# Mutations in a minibinder against a DUF4124 domain-containing protein

The target is a DUF4124 domain-containing protein.

Target sequence: MLSSLLTSALALALLAGPAPGWDGVYSYTQDGGRTAGGSPILVTWRLTLKGEACEFHGEGFQTLETFQCTAHATPQGLEVRFLRYPPPATGNRFGVEVYKPGAPLFTLSRLQGRVLTRWTGFVPDEGVARSPAPYLKKVK

Starting binder: MPQSVSRNEFYRTALQILDKYIGGNPRNEEAIAAAARDIISRFLKMGFDEEEVRAFLADVIAEVRRR

Predicted structure:
Amino acid sequence: MLSSLLTSALALALLAGPAPGWDGVYSYTQDGGRTAGGSPILVTWRLTLKGEACEFHGEGFQTLETFQCTAHATPQGLEVRFLRYPPPATGNRFGVEVYKPGAPLFTLSRLQGRVLTRWTGFVPDEGVARSPAPYLKKVK
Amino acid sequence: MPQSVSRNEFYRTALQILDKYIGGNPRNEEAIAAAARDIISRFLKMGFDEEEVRAFLADVIAEVRRR
């Protein structure tokens, strides 16, 4: 009994991996400067996490995208994977399945209390770094 | 009001179509040309500007050719 309890506690700690408790809302505002006419080029990306369920939404200059996703704990943090386009859609607004179920989109990790994003299968803008950097920030 | 698309959404959509046509062979110029016609047709039917679509498509094709 006592030996079993100690083993269980240690096993749970080892299986939990880094950075549990990712629930919340995360935001990144992409600033592309201005159009020739002076209008701002801004896109806001929002990640909403609740347990393993997630939604990733981008809205702004020439952008309106929503993905339903799944969040998977890893030793390094969290991997966000594509689940589906929001029903009744089965592809993007052009009828194209750019992502398939299970496709990785990006990862989150923590460094010194800061959330870092590594873009993998999804890239919000050509100019973002593909190394971990503080793109998505927790806002709630 | 005309639909709008980000360069990145166009790019991802167009690459997916191109990849289906070329089937792993980025040197298949006949397949590239067929994909280009399909991409232009889809975007023009939805009311996007032809000059913009062709410019974005040229960039996507250039990337495929660099593979």
């Amino acid at each position: 009994m006592l030996s079993s309890l100690l083993t269980s506690a240690l096993a749970l700690a080892l299986l939990a991996g880094p950075a549990p408790g990712w629930d919340g809302v995360y935001s990144y505002t992409q600033d592309g400067g201005r159009t020739a006419g002076g209008s701002p080029i801004l896109v806001t990306w929002r990640l909403t996490l609740k347990g393993e369920a997630c939604e990733f939404h981008g809205e702004g200059f020439q952008t309106l995208e929503t993905f339903q996703c799944t969040a998977h704990a890893t030793p390094q943090g969290l991997e966000v994977r594509f689940l589906r386009y929001p029903p009744p859609a089965t592809g993007n607004r052009f009828g194209v399945e750019v992502y398939k179920p299970g496709a990785p989109l990006f990862t989150l990790s923590r460094l010194q209390g800061r959330v870092l994003t590594r873009w993998t299968g999804f890239v919000p803008d050509e100019g973002v770094a593909r190394s971990p950097a503080p793109y998505l920030k927790k806002v709630k | 009001m005309p639909q709008s698309v980000s360069r990145n959404e166009f790019y991802r959509t167009a690459l997916q179509i191109l990849d289906k046509y070329i089937g792993g062979n980025p040197r298949n110029e006949e397949a590239i040309a067929a994909a280009a016609r399909d991409i232009i047709s889809r975007f023009l039917k939805m009311g996007f500007d032809e000059e913009e679509v062709r410019a974005f498509l040229a960039d996507v094709i250039a990337e495929v050719r660099r593979r």

All structures and binding effects described here are computed estimates that have not been tested by experiment.

## E9H and R12A

The predicted verdict on E9H with R12A is reduced binding relative to the starting design, which remains the reference. In the binder's first helix, Glu9 forms a salt bridge with target Arg93, while Arg12 pairs with target Glu65 and hydrogen-bonds to Tyr99 and the Val123 backbone. The mutant cannot be placed reliably, and neither mutation can be blamed alone.

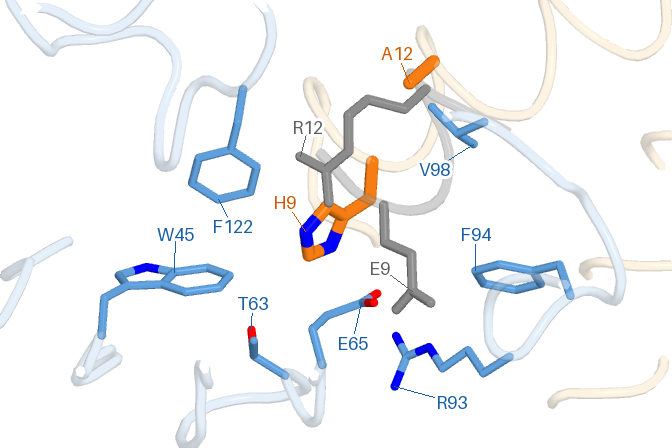
E9H and R12A, with old side chains in gray, new ones in orange and target residues, including Glu65 and Arg93, in blue. Each close-up shows one of several predicted models, with close polar atoms joined by dashes; a bond that most other predictions lack is treated as absent in the text.

## S6N

Under S6N, computed affinity barely moves, and the reference stands. The binder's loop residue Ser6 shares a backbone hydrogen bond with target Gln62, whereas asparagine bonds to neighboring Thr63. The new bond may offset the loss of the old one and of some nearby packing.

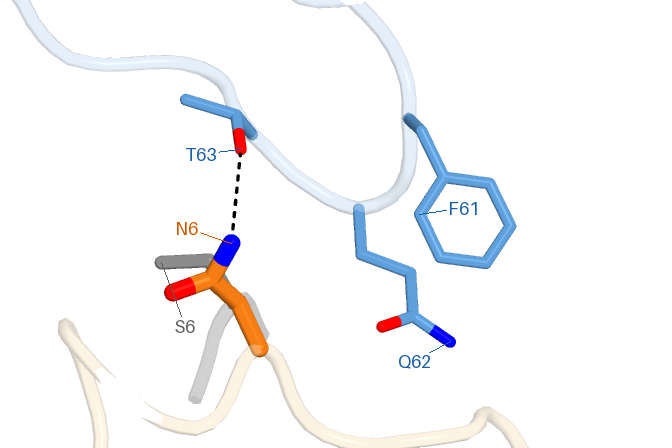
S6N beside target Phe61, Gln62 and Thr63.

## Q16N

The Q16N mutant is predicted to bind neither better nor worse than the reference and is set aside. The shorter amide, in the first helix, still rests against target Val96 and adds a hydrogen bond to the Glu97 backbone. Binder Ser6 meanwhile loses its bond to target Gln62, perhaps canceling the gain.

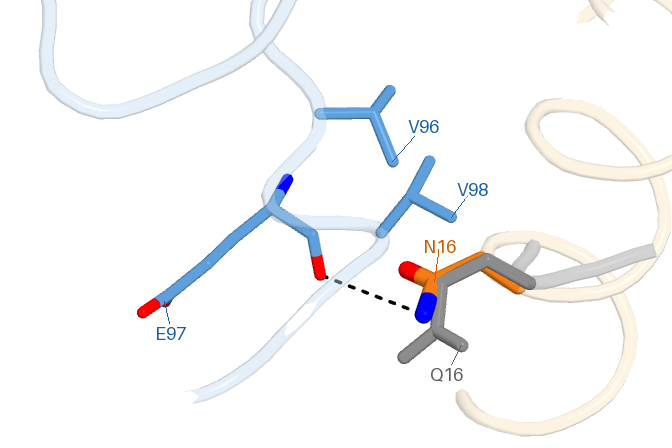
Q16N beside target Val96, Glu97 and Val98.

## N8S and Q16A

With N8S and Q16A, the binder's modeled hold is stronger, and this mutant becomes the reference. In the first helix, Ser8 hydrogen-bonds to the backbone of target Val123, where Asn8 reaches that of Pro124. Position 16 shifts its packing from target Val96 to Val98. Smaller side chains may let the helix sit more snugly, although binder Arg12 loses its bond to target Tyr99 and neither mutation is tested alone.

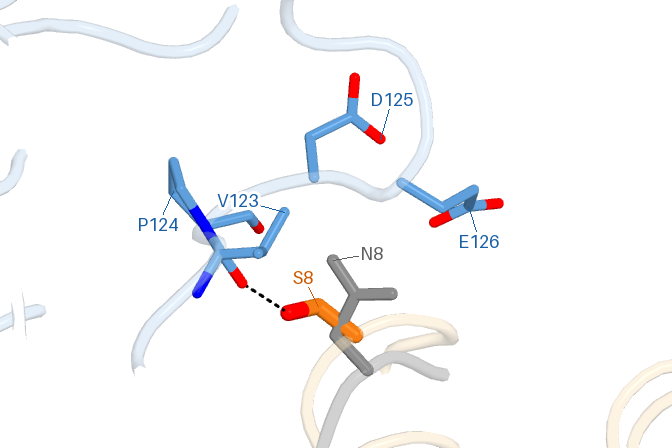
N8S beside target Val123, Pro124, Asp125 and Glu126.

## S6D

The binder with S6D is expected to bind less avidly than the reference, so serine stays. Ser6 only grazes target Gln62 and Thr63, and aspartate finds no lasting partner. Binder Ser4, Val5 and Ser8 also lose contacts, suggesting that a negative charge here unsettles the surrounding segment.

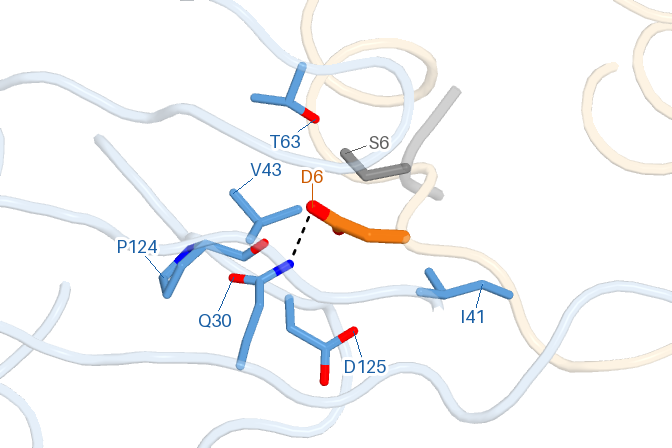
S6D, with the old binder superimposed on the new pose, near target residues including Thr63, Pro124 and Asp125.

## R12I

In the prediction, the R12I mutant engages the target far less strongly than the reference and is dropped. Binder Arg12 pairs with target Glu65, lies against Phe122 and hydrogen-bonds to the Val123 backbone. Isoleucine can supply neither polar interaction, which may explain why no dependable binding arrangement emerges.

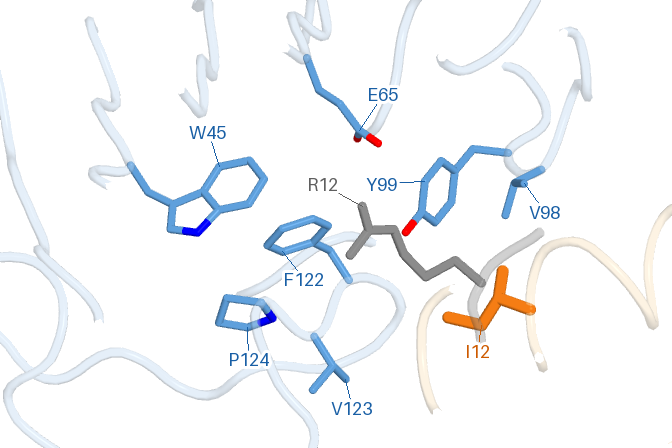
R12I among target residues including Glu65, Phe122 and Val123.

## V5Q and F43E

The computed verdict on V5Q with F43E is greatly reduced binding, and neither is kept. The binder's Val5, in a loop, and Phe43, in the second helix, both press against target Phe94. Polar replacements probably spoil the nonpolar shelter around that ring, but the mutant's placement is uncertain and the two effects cannot be separated.

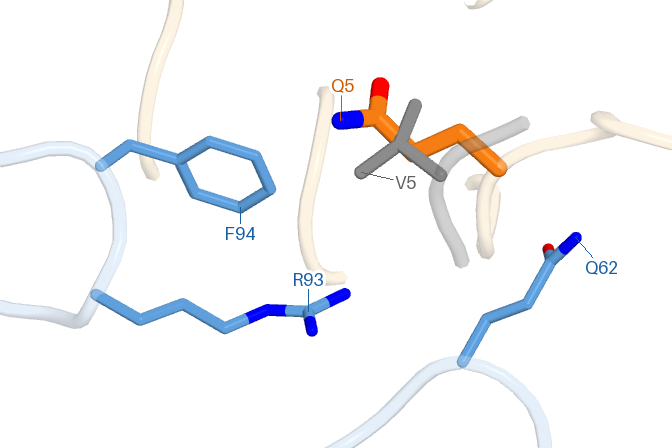
V5Q near target Gln62, Arg93 and Phe94.

## P2W

Under P2W, predicted affinity stays about level, and proline is retained. Neither residue makes sustained contact with the target from the binder's N-terminal loop. A large aromatic ring presumably adds little without a surface to cover.

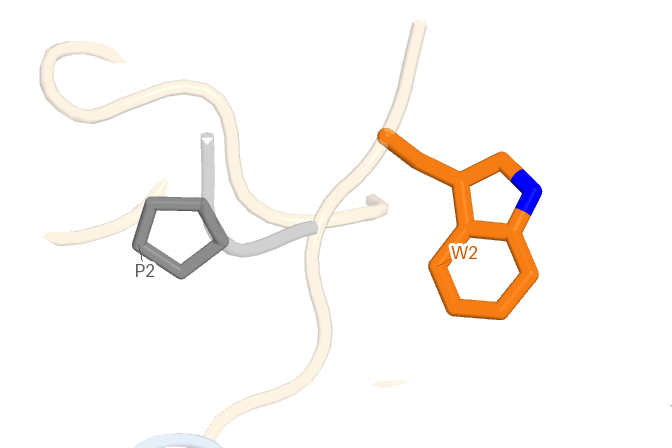
P2W, with the old binder superimposed on the new pose and no target residue near enough to draw.

## E9L

In the model, E9L looks like a worse binder than the reference and is not adopted. Leucine preserves packing against target Phe94 but gives up the salt bridge to Arg93, and binder Ser4 and Val5 lose contacts too. That bridge seems to outweigh any repulsion between binder Glu9 and nearby target Glu65.

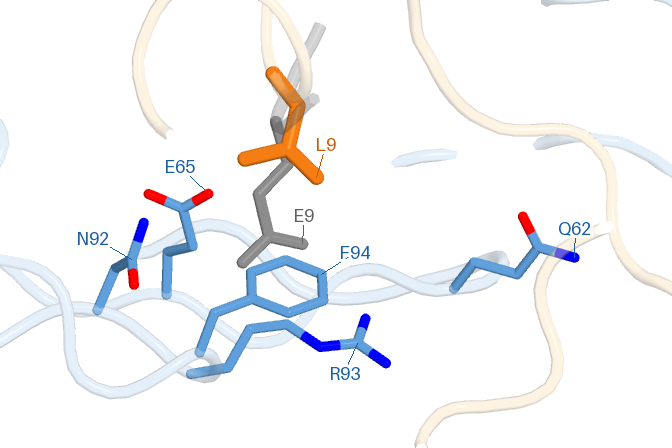
E9L near target Glu65, Arg93 and Phe94.

## E9Q and R12A

With E9Q and R12A, the binder's predicted hold is weaker, leaving the reference in place. Both salt bridges disappear: Gln9 merely brushes target Trp45, Thr63 and Pro124, and Ala12 hardly reaches target Val98. Glutamine is close to glutamate in shape but lacks its charge. Lost charge pairing is a plausible cause, though each mutation's share is unknown.

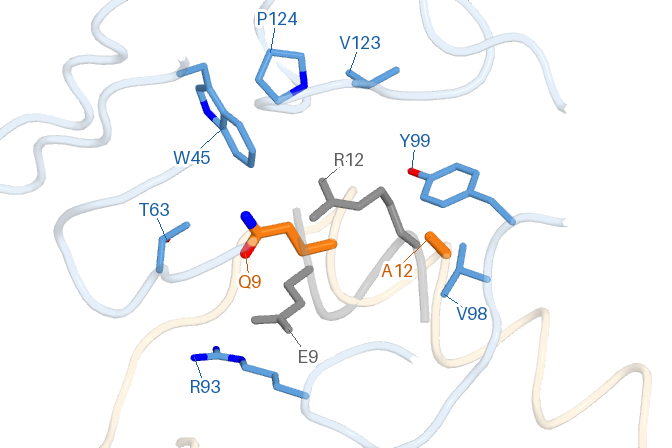
E9Q and R12A among target residues including Trp45, Thr63, Arg93 and Val98.

## R7K

The binder with R7K is expected to bind about as avidly as the reference, which keeps its arginine. In the first helix, Arg7 forms a salt bridge with target Glu126, whereas lysine makes only glancing contact. This bridge appears dispensable, as is common for ion pairs that compete with water.

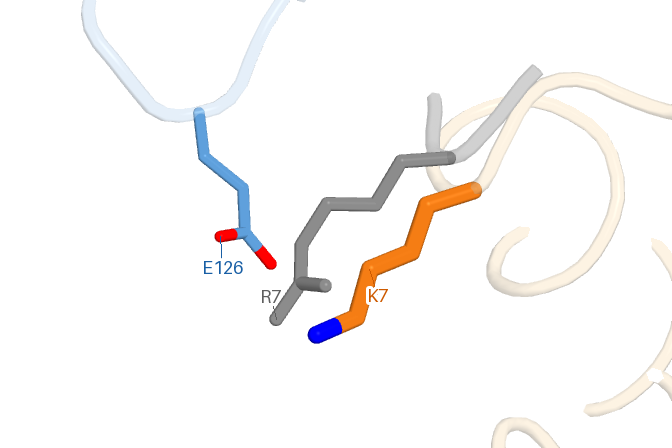
R7K beside target Glu126.

## I17L

The I17L mutant is modeled to engage the target about as strongly as the reference and is not carried forward. Both isomers lean on target Val96 from the first helix, so this nonpolar contact apparently tolerates a change in branching.

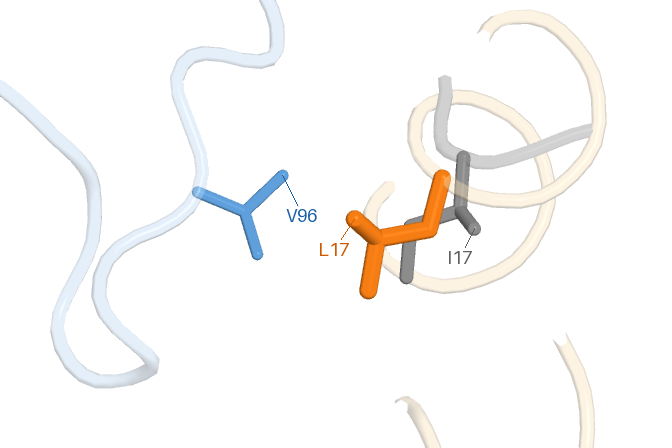
I17L beside target Val96.

## Y11R

The predicted verdict on Y11R is improved binding, making this mutant the reference. Tyr11, in the binder's first helix, has no persistent target contact, and arginine only just reaches target Glu126. Attraction to that acidic loop may help, since charges act at a distance, but so light a contact does not establish the cause.

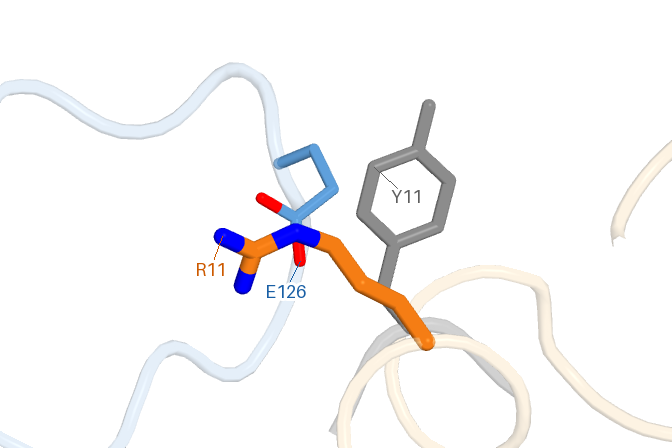
Y11R beside target Glu126.

## R12E

Under R12E, computed affinity moves sharply downward, and the mutation is discarded. Glutamate touches target Val98 and hydrogen-bonds to Tyr99, but it loses the Val123 backbone bond and puts a negative charge next to Glu65. Turning a salt bridge into a repulsion probably contributes to the drop. Binder Ser6 and Arg42 also lose hydrogen bonds to the target backbone.

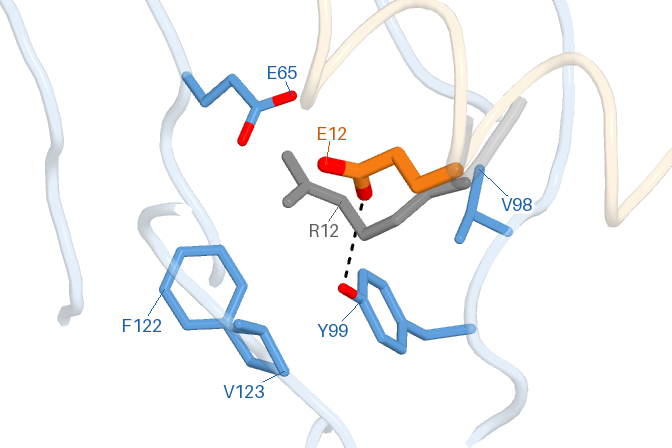
R12E among target residues including Glu65, Val98 and Tyr99.

## S6N with Ser8, Arg11 and Ala16 in place

On this background, S6N looks neither better nor worse than the reference in predicted binding, and serine remains. As before, the binder trades a backbone hydrogen bond with target Gln62 for a bond to Thr63. The exchange seems roughly even, although binder Ser4 also loses its bond to Gln62.

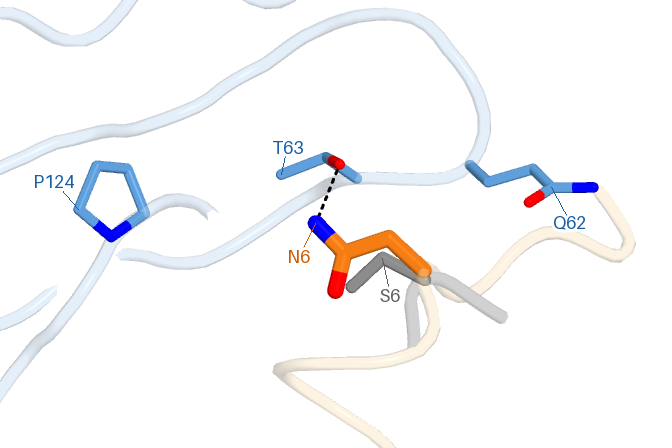
S6N near target Gln62, Thr63 and Pro124.

## R12F

In the R12F mutant, the modeled hold on the target is much weaker, so arginine stays. Phenylalanine rests against target Val123 but forms neither the Glu65 salt bridge nor the backbone hydrogen bond, and packing with Tyr99 and Phe122 is lost. A flat, bulky group is apparently no substitute for arginine's charge and hydrogen-bond donors.

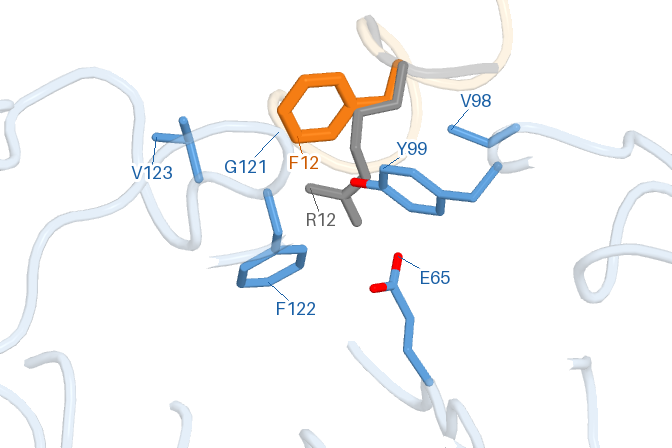
R12F among target residues including Glu65, Tyr99, Phe122 and Val123.

## E9I

The binder with E9I is predicted to bind less avidly than the reference and is set aside. Isoleucine contacts target Thr63, Glu65 and Phe94 but cannot pair with Arg93, and binder Ser8 loses its bond to target Val123. As with leucine, nonpolar packing seems unable to repay the missing salt bridge.

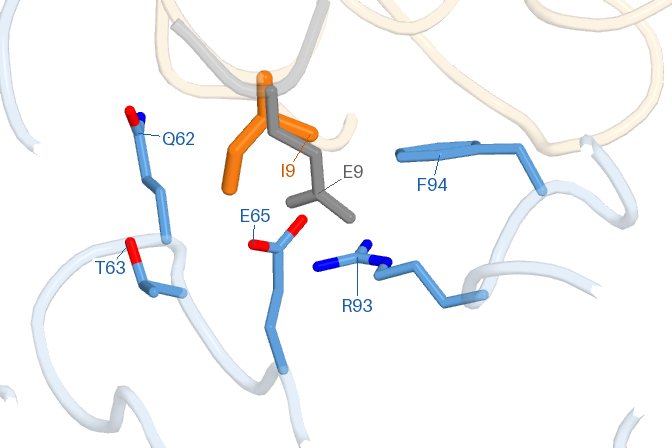
E9I near target Thr63, Glu65, Arg93 and Phe94.

## I17V

The I17V mutant is computed to engage the target more strongly than the reference and replaces it. Valine, one carbon smaller than isoleucine, meets the same target residue, Val96. It may fit more comfortably than isoleucine or leucine, but the contacts do not explain the gain.

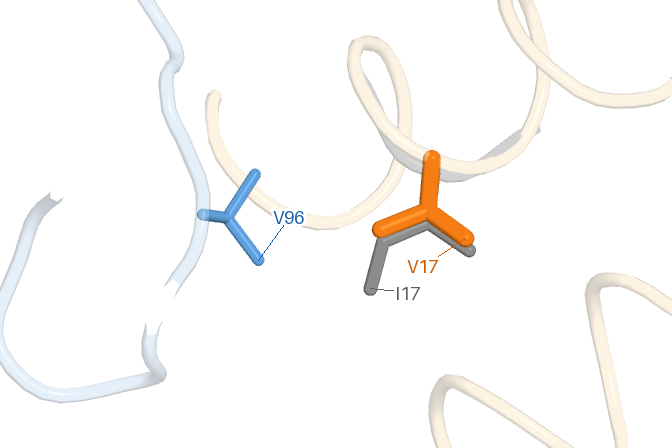
I17V beside target Val96.

## N8S, Y11R, Q16A and I17V together

The best design in the series carries these four mutations. It is predicted to bind far better than the starting design, and its interface is modeled with confidence.

Final binder: MPQSVSRSEFRRTALAVLDKYIGGNPRNEEAIAAAARDIISRFLKMGFDEEEVRAFLADVIAEVRRR

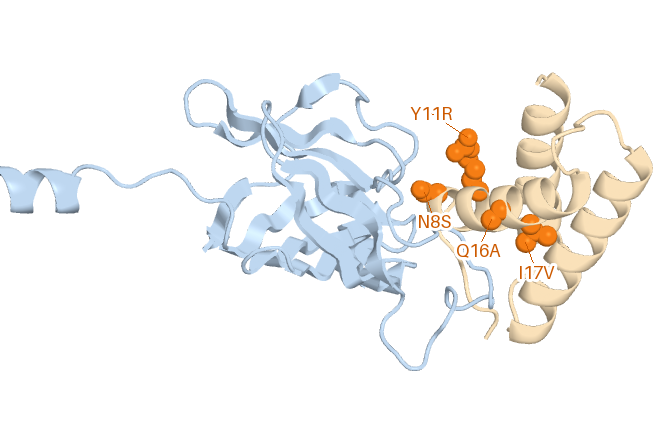
The final complex, with the target in pale blue, the binder in pale orange and side chains that differ from the start as orange spheres.

## What this target wants from a binder

The predictions favor two opposite charges on the binder's first helix. Arg12 pairs with target Glu65, lies against Tyr99 and Phe122, and bonds to the Val123 backbone, while Glu9 pairs with target Arg93. They also favor a nonpolar cradle for target Phe94, built from binder Val5, Phe43, Met46 and Phe48, though only the first two are probed, and only jointly. Binder Thr13 and Arg42 add modeled hydrogen bonds to the same target loop.

Around this core, the preferred binder has small side chains, with Ser8 and Ala16 as a pair and valine at 17, plus arginine at 11. Positions 2 and 7 tolerate the mutations tried, and position 6 accepts serine or asparagine. The predictions argue against aspartate at 6, nonpolar replacements for Glu9 and, most strongly, making positions 5 and 43 both polar or giving up Arg12.